# Designing a minibinder for an Odoribacter splanchnicus sigma factor

The target is a sigma factor from Odoribacter splanchnicus, or possibly a single domain of it. Its site is mostly helical, with aromatic side chains next to an acidic stretch.

Target sequence: MSFSSTDEYQKFETLFKQYYSGLVVYASRFTGNTENAEDFVHDLFIHIWEDNRILGTDHIKAYLFRNIQ

Starting binder, 88 residues: SFLREFEAGMRELRRLVERFTDPRERRRAERVYRKGQRLLDRIERENPDDPPEEREKDFMPLFYVVNAMVRSVRRAVEREKERREEEQ

This is the structural model for those sequences.
Amino acid sequence: MSFSSTDEYQKFETLFKQYYSGLVVYASRFTGNTENAEDFVHDLFIHIWEDNRILGTDHIKAYLFRNIQ
Amino acid sequence: SFLREFEAGMRELRRLVERFTDPRERRRAERVYRKGQRLLDRIERENPDDPPEEREKDFMPLFYVVNAMVRSVRRAVEREKERREEEQ
């Protein structure tokens, strides 16, 4: 088991806790309601996990911007 | 373990789906439940031979997502209940 894997756990948790609520607020501007915004944000974090990448703050912001219409 | 907590979140989601009376709210909650179930199925399929500690690190991120899904659906149940009580 590598230390990079442990760092990835901590980075995902930090990104999730730091950005989840703000992303829901941002997404609600184009989804029209909070529940759809939450669903969108859940899908976004699932996609981050599916790519098997724990990204730094700058990468996650760029990823989210590209995927939010 | 994160897998056990993930599975507990899935059981809670199932219970919450059953609490809705509004068909639109129930359908959304069912979609959320199916999404979590697909993730669980994928987790179990993709990591059958990994050591337990390796599997836990892969599942930890998904626990946070499932936990947020549970909270989102739980809030929706409570909002539906409040709306019905105000209308009565």

The binder meets this site with helices 2 and 3. Nothing here is measured in a lab: every structure and every outcome is computed. Each mutant is made from the best design so far, called the template, and is compared with it.

## Helix 3 and the salt bridges

Q: By your best estimate, does K57I+A76S strengthen, weaken or preserve binding?

A: Preserves it, by this prediction. Binder residue 57 trades contact with target Y9 for target S5, while the hydroxyl of binder S76 hydrogen-bonds to target E35, which alanine only grazes. The new bond brings no net gain, and the template stays.

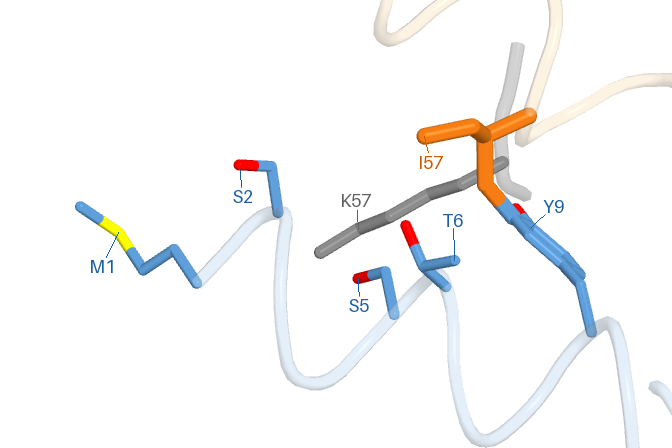
K57I near target S5, T6 and Y9, with the old side chain gray, the new one orange and target residues blue. These views use one predicted model apiece and draw its polar contacts as dashes; the text follows the consensus of the predictions, so the two can differ.

Q: After K35Y+Y64H, should the binder hold the target more or less avidly?

A: Far less avidly, the prediction says. In the template, binder K35 forms a salt bridge with target D43 and rests on I46, while binder Y64 hydrogen-bonds to target E13 and lies against F16 and K17. The mutant cannot be placed reliably, so either edit could be responsible. Neither is kept.

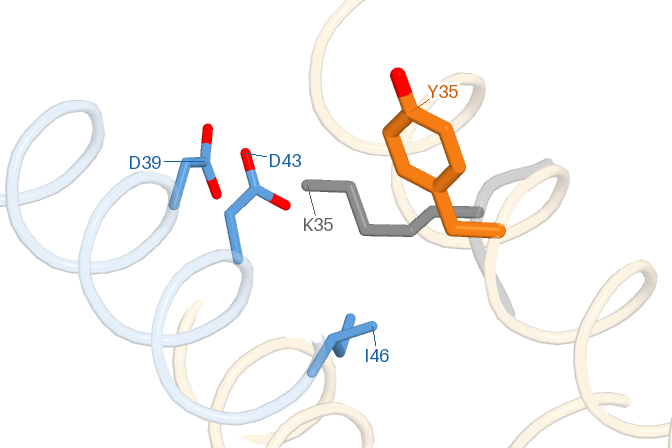
K35Y, laid onto the template's pose, near target D39, D43 and I46.

Q: Can the M60V+M69A mutant be expected to out-bind the template?

A: No, it is predicted to fall far short. Binder M60 lies against target Y9, and binder M69 against target H42, and their shorter replacements hardly reach. Binder I43 and L62 also lose target W49. Lost packing probably outweighs a new salt bridge from binder R31 to target D39.

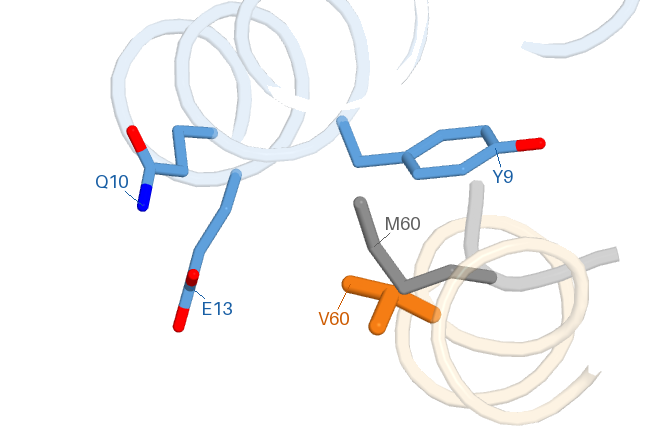
M60V near target Y9, Q10 and E13.

Q: Would you estimate that K35E+D58S strengthens, weakens or preserves binding?

A: Weakens it greatly, as computed. Binder E35 puts a negative charge where lysine pairs with target D43, so repulsion is plausible. Binder D58 only brushes target Y9 and W49 in the template, but with no dependable structure for the mutant, its part is unknown.

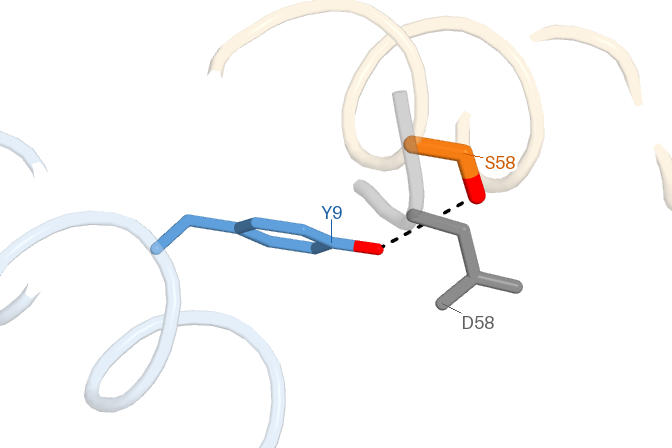
D58S near target Y9.

Q: With R42H+R75Q, is modelled binding more or less avid?

A: Much less avid, by this prediction. Binder H42 still touches target W49 and E50 but lacks arginine's salt bridge to E50. Binder Q75 likewise gives up the bridge to target E38. Removing positive charge opposite an acidic surface likely hurts, though the edits cannot be separated here.

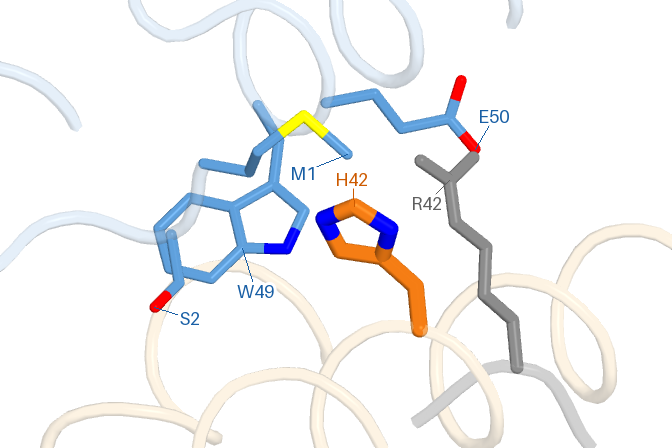
R42H near target W49 and E50.

Q: Can E25H+R42H beat the template's predicted binding?

A: No, it falls far short. E25H removes a binder acid from beside target E35, which might sound helpful, yet neither histidine keeps a stable contact. Two very poor mutants share R42H, suggesting that the arginine's hold on target W49 and E50 matters. The starting design remains the template.

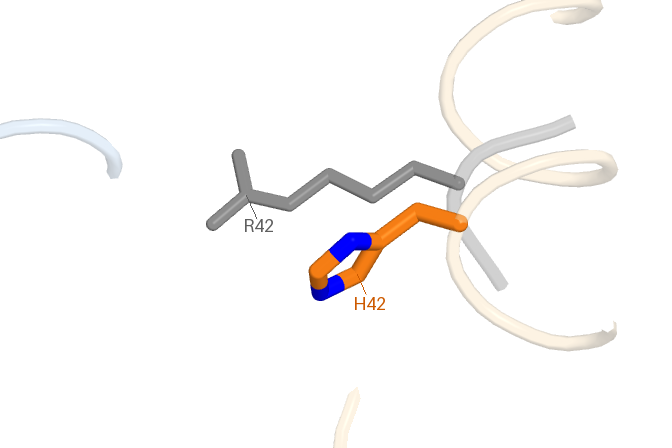
R42H, with the old binder laid onto the new pose and no target residue near enough to draw.

## The aromatic patch and the target's N-terminal loop

Q: What is your estimate for P61A+L62M: stronger, weaker or unchanged binding?

A: Stronger, as modelled. Binder P61 touches target Y9, F12 and W49, and alanine exchanges W49 for F3. Binder M62 keeps leucine's contact with target W49 and also reaches F12. Nearby, binder D58 now packs and hydrogen-bonds with target W49, and binder Y64 gains target Y9. Removing proline may relax helix 3, while flexible methionine may fit well between the rings. Both edits enter the template.

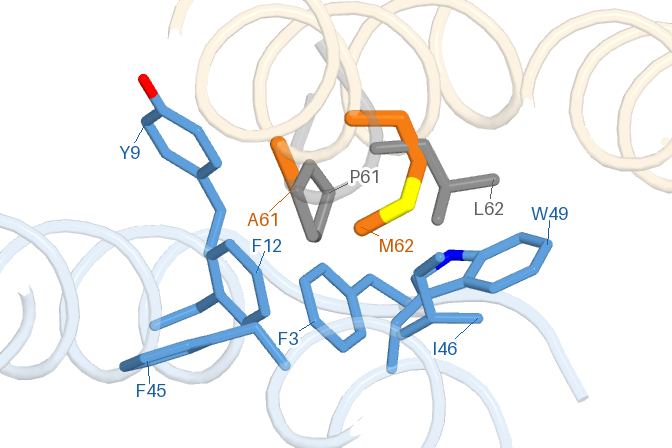
P61A+L62M among target F3, Y9, F12 and W49.

Q: After R28F+Y64K, would you expect more or less avid binding?

A: Far less avid, the computation suggests, and no trustworthy pose emerges. Phenylalanine cannot reproduce binder R28's salt bridge to target D39, and lysine lacks the ring that binder Y64 sets against target Y9, E13, F16 and K17. Either loss, or their combination, could explain the result.

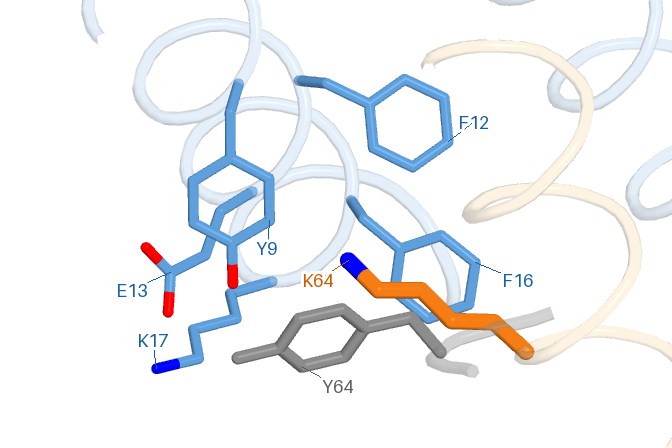
Y64K, laid onto the template's pose, near target Y9, E13, F16 and K17.

Q: Can the K57I+D58N mutant out-bind the template?

A: Yes, it is predicted to. Binder I57 touches target T6 as well as the S5 that lysine reaches. Binder N58 keeps aspartate's hydrogen bonds to target W49 and the F3 backbone, and now lies against F3 in place of S2. Binder E54 also gains target S4. A closer fit to the loop may be the reason. The earlier tie involving K57I hints at a role for D58N, without isolating it. Both edits are carried forward.

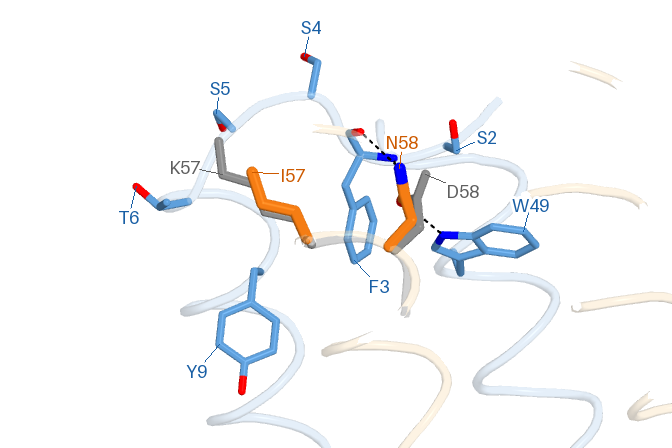
K57I+D58N near target F3, S5, T6 and W49.

Q: Does K35A+Y64R strengthen, weaken or preserve predicted binding?

A: Weakens it sharply, by this estimate, leaving the binder's placement uncertain. Alanine cannot make binder K35's bridge to target D43, and arginine replaces the binder tyrosine beside target F16. Every mutant lacking K35 so far fares very badly, which implicates the lysine, although another edit always accompanies its loss.

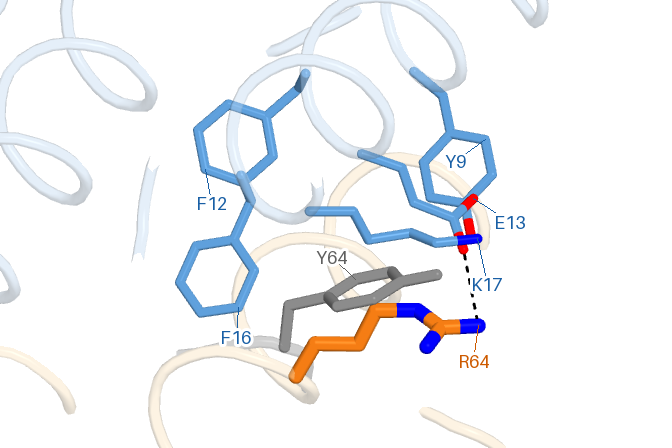
Y64R near target Y9, E13, F16 and K17.

Q: After V32R+Y64K, does the binder bind more or less avidly?

A: Apparently neither; predicted binding looks unchanged. Binder V32 scarcely reaches target D39, whereas arginine forms salt bridges with D39 and D43. Binder K64 loses target K17 but keeps Y9 and F16 and pairs its charge with E13. Tyrosine is therefore replaceable in this setting, perhaps because the new bridges compensate. The template stays.

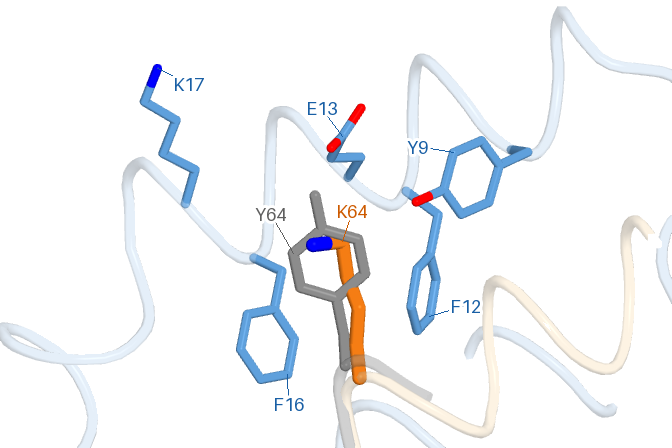
Y64K near target Y9, E13 and F16.

## The interface edges and the surroundings of target W49

Q: Can V32L+E54Q outdo the template in computed binding?

A: No, it ties. Binder L32, like valine, only skims target D39, and binder Q54 touches target S4 as glutamate does. Binder R28 gains a bridge to target E38, while binder A68 and S72 lose packing against target H42 and E38, respectively. These shifts may be minor or may cancel.

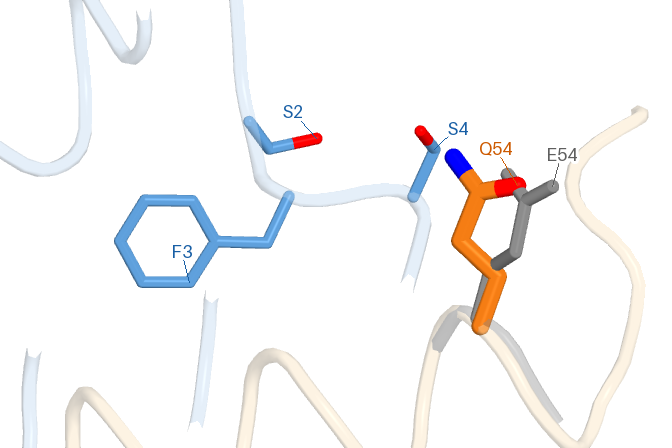
E54Q near target S2, F3 and S4.

Q: Would you expect R42N+I43Q to strengthen, weaken or preserve binding?

A: Weaken it, according to the prediction. Binder N42 loses arginine's contact with target W49 and its bridge to E50. Binder Q43 leaves that tryptophan too, as does binder L39. Helix 3 contacts shift, with binder I57 reaching target W49, but this apparently cannot replace the cover from helix 2.

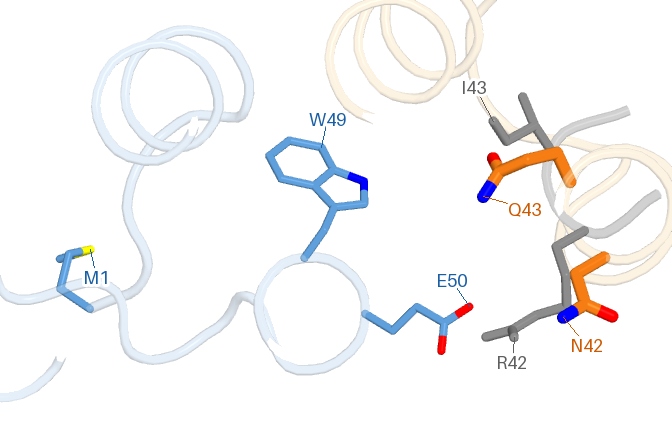
R42N+I43Q near target W49 and E50.

Q: Is binding more or less avid after L39V+E54R?

A: Neither, as far as the computation shows. Binder V39 keeps leucine's contacts with target I46 and W49, so a smaller nonpolar residue seems adequate. Binder R54 stays against target S4 and adds a hydrogen bond to the F3 backbone, while binder K35 slips off target I46. Neither edit is adopted.

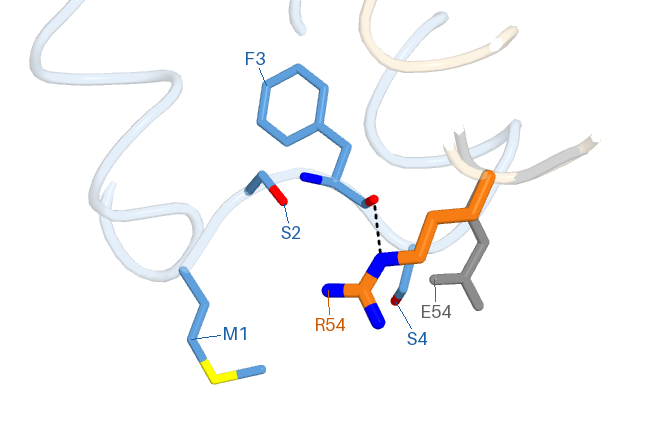
E54R near target S2, F3 and S4.

Q: Can the E25Y+R75N mutant out-bind the template?

A: No, a tie is predicted. Neither new side chain holds on to the target. Losing binder R75's bridge to target E38 may be offset by relieving repulsion between binder E25 and target E35, or both may matter little. This also points to R42H as the likelier problem in R42H+R75Q.

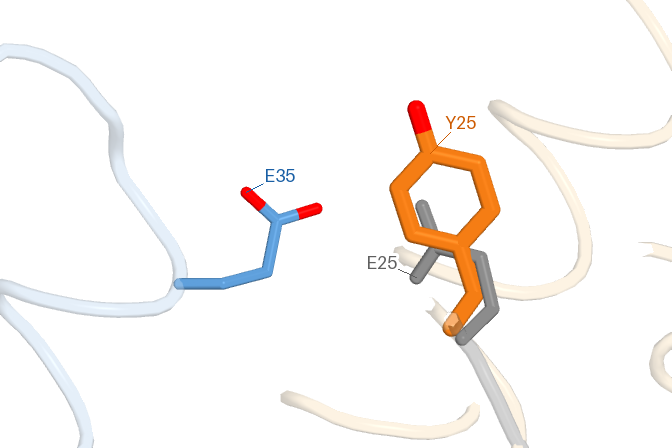
E25Y near target E35.

Q: What is your best estimate for V32L+M62E: is binding strengthened, weakened or preserved?

A: Greatly weakened, in the prediction, and the complex has no reliable arrangement. V32L, near target D39, is tolerated in an earlier mutant, so suspicion falls on M62E. Binder M62 sits against target F12 and W49, where burying a carboxylate would probably be costly.

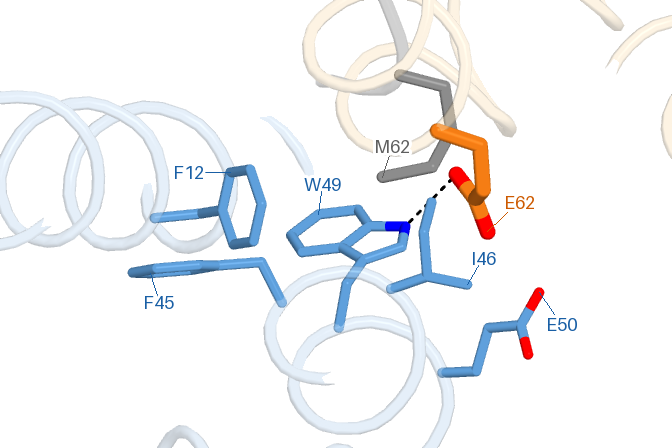
M62E near target F12, F45, I46 and W49.

Q: After I43V+N58H, does the binder bind more or less avidly?

A: Less avidly, as modelled. Binder V43 still touches target W49, and binder H58 keeps the hydrogen bonds to target W49 and the F3 backbone, though its packing moves from W49 to S2. Binder E54 loses target S4, while binder I57 and A61 gain target Y9. These mixed changes do not clearly explain the decline, and the template stays.

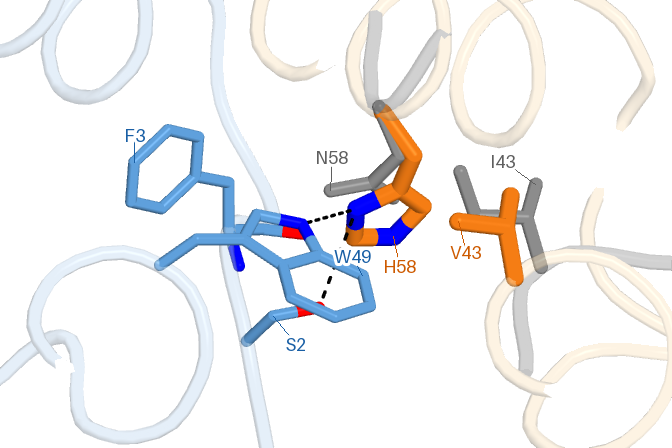
I43V+N58H near target S2, F3 and W49.

## What this target wants from a binder

The best design carries K57I+D58N+P61A+L62M. Its predicted binding is far better than the starting design's, and its interface is modelled with confidence.

Final sequence: SFLREFEAGMRELRRLVERFTDPRERRRAERVYRKGQRLLDRIERENPDDPPEEREINFMAMFYVVNAMVRSVRRAVEREKERREEEQ

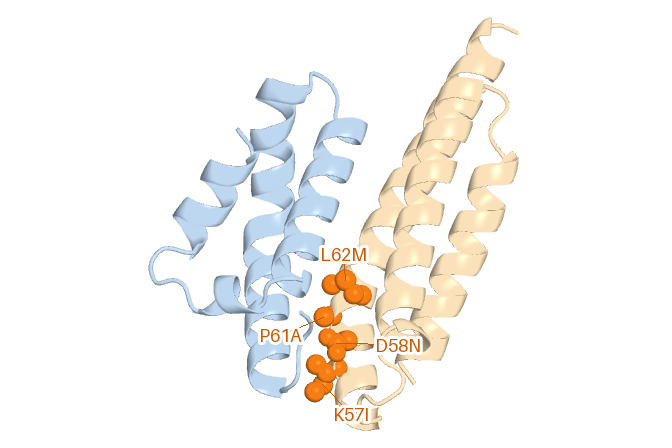
The final complex, with the target pale blue, the binder pale orange and the side chains of K57I+D58N+P61A+L62M as orange spheres.

The predictions favor close packing of helix 3 against the target's aromatic patch and N-terminal loop. On the binder, that means small A61 and flexible, nonpolar M62 at target F12, I57 beside target S5 and T6, and a neutral amide at 58 hydrogen-bonding to target W49 and the F3 backbone. These edits arrive in pairs, so individual credit is uncertain. Long nonpolar side chains at binder 60 and 69 also appear worth keeping, as do nonpolar residues at 39 and 43 over target W49.

Opposite the target's acids, the predictions favor positive charge, especially binder K35 at target D43 and binder R42 at target E50. Binder R28 and Y64 are the safer choices at their positions, although lysine at 64 is tolerated alongside V32R. Binder positions 25, 32, 54 and 75 seem more forgiving.

The changes to avoid, by these predictions, are removing the charges at binder 35 or 42, shortening 60 and 69 together, and placing an acid at 62. An extra hydrogen bond at the edge does not guarantee any predicted gain.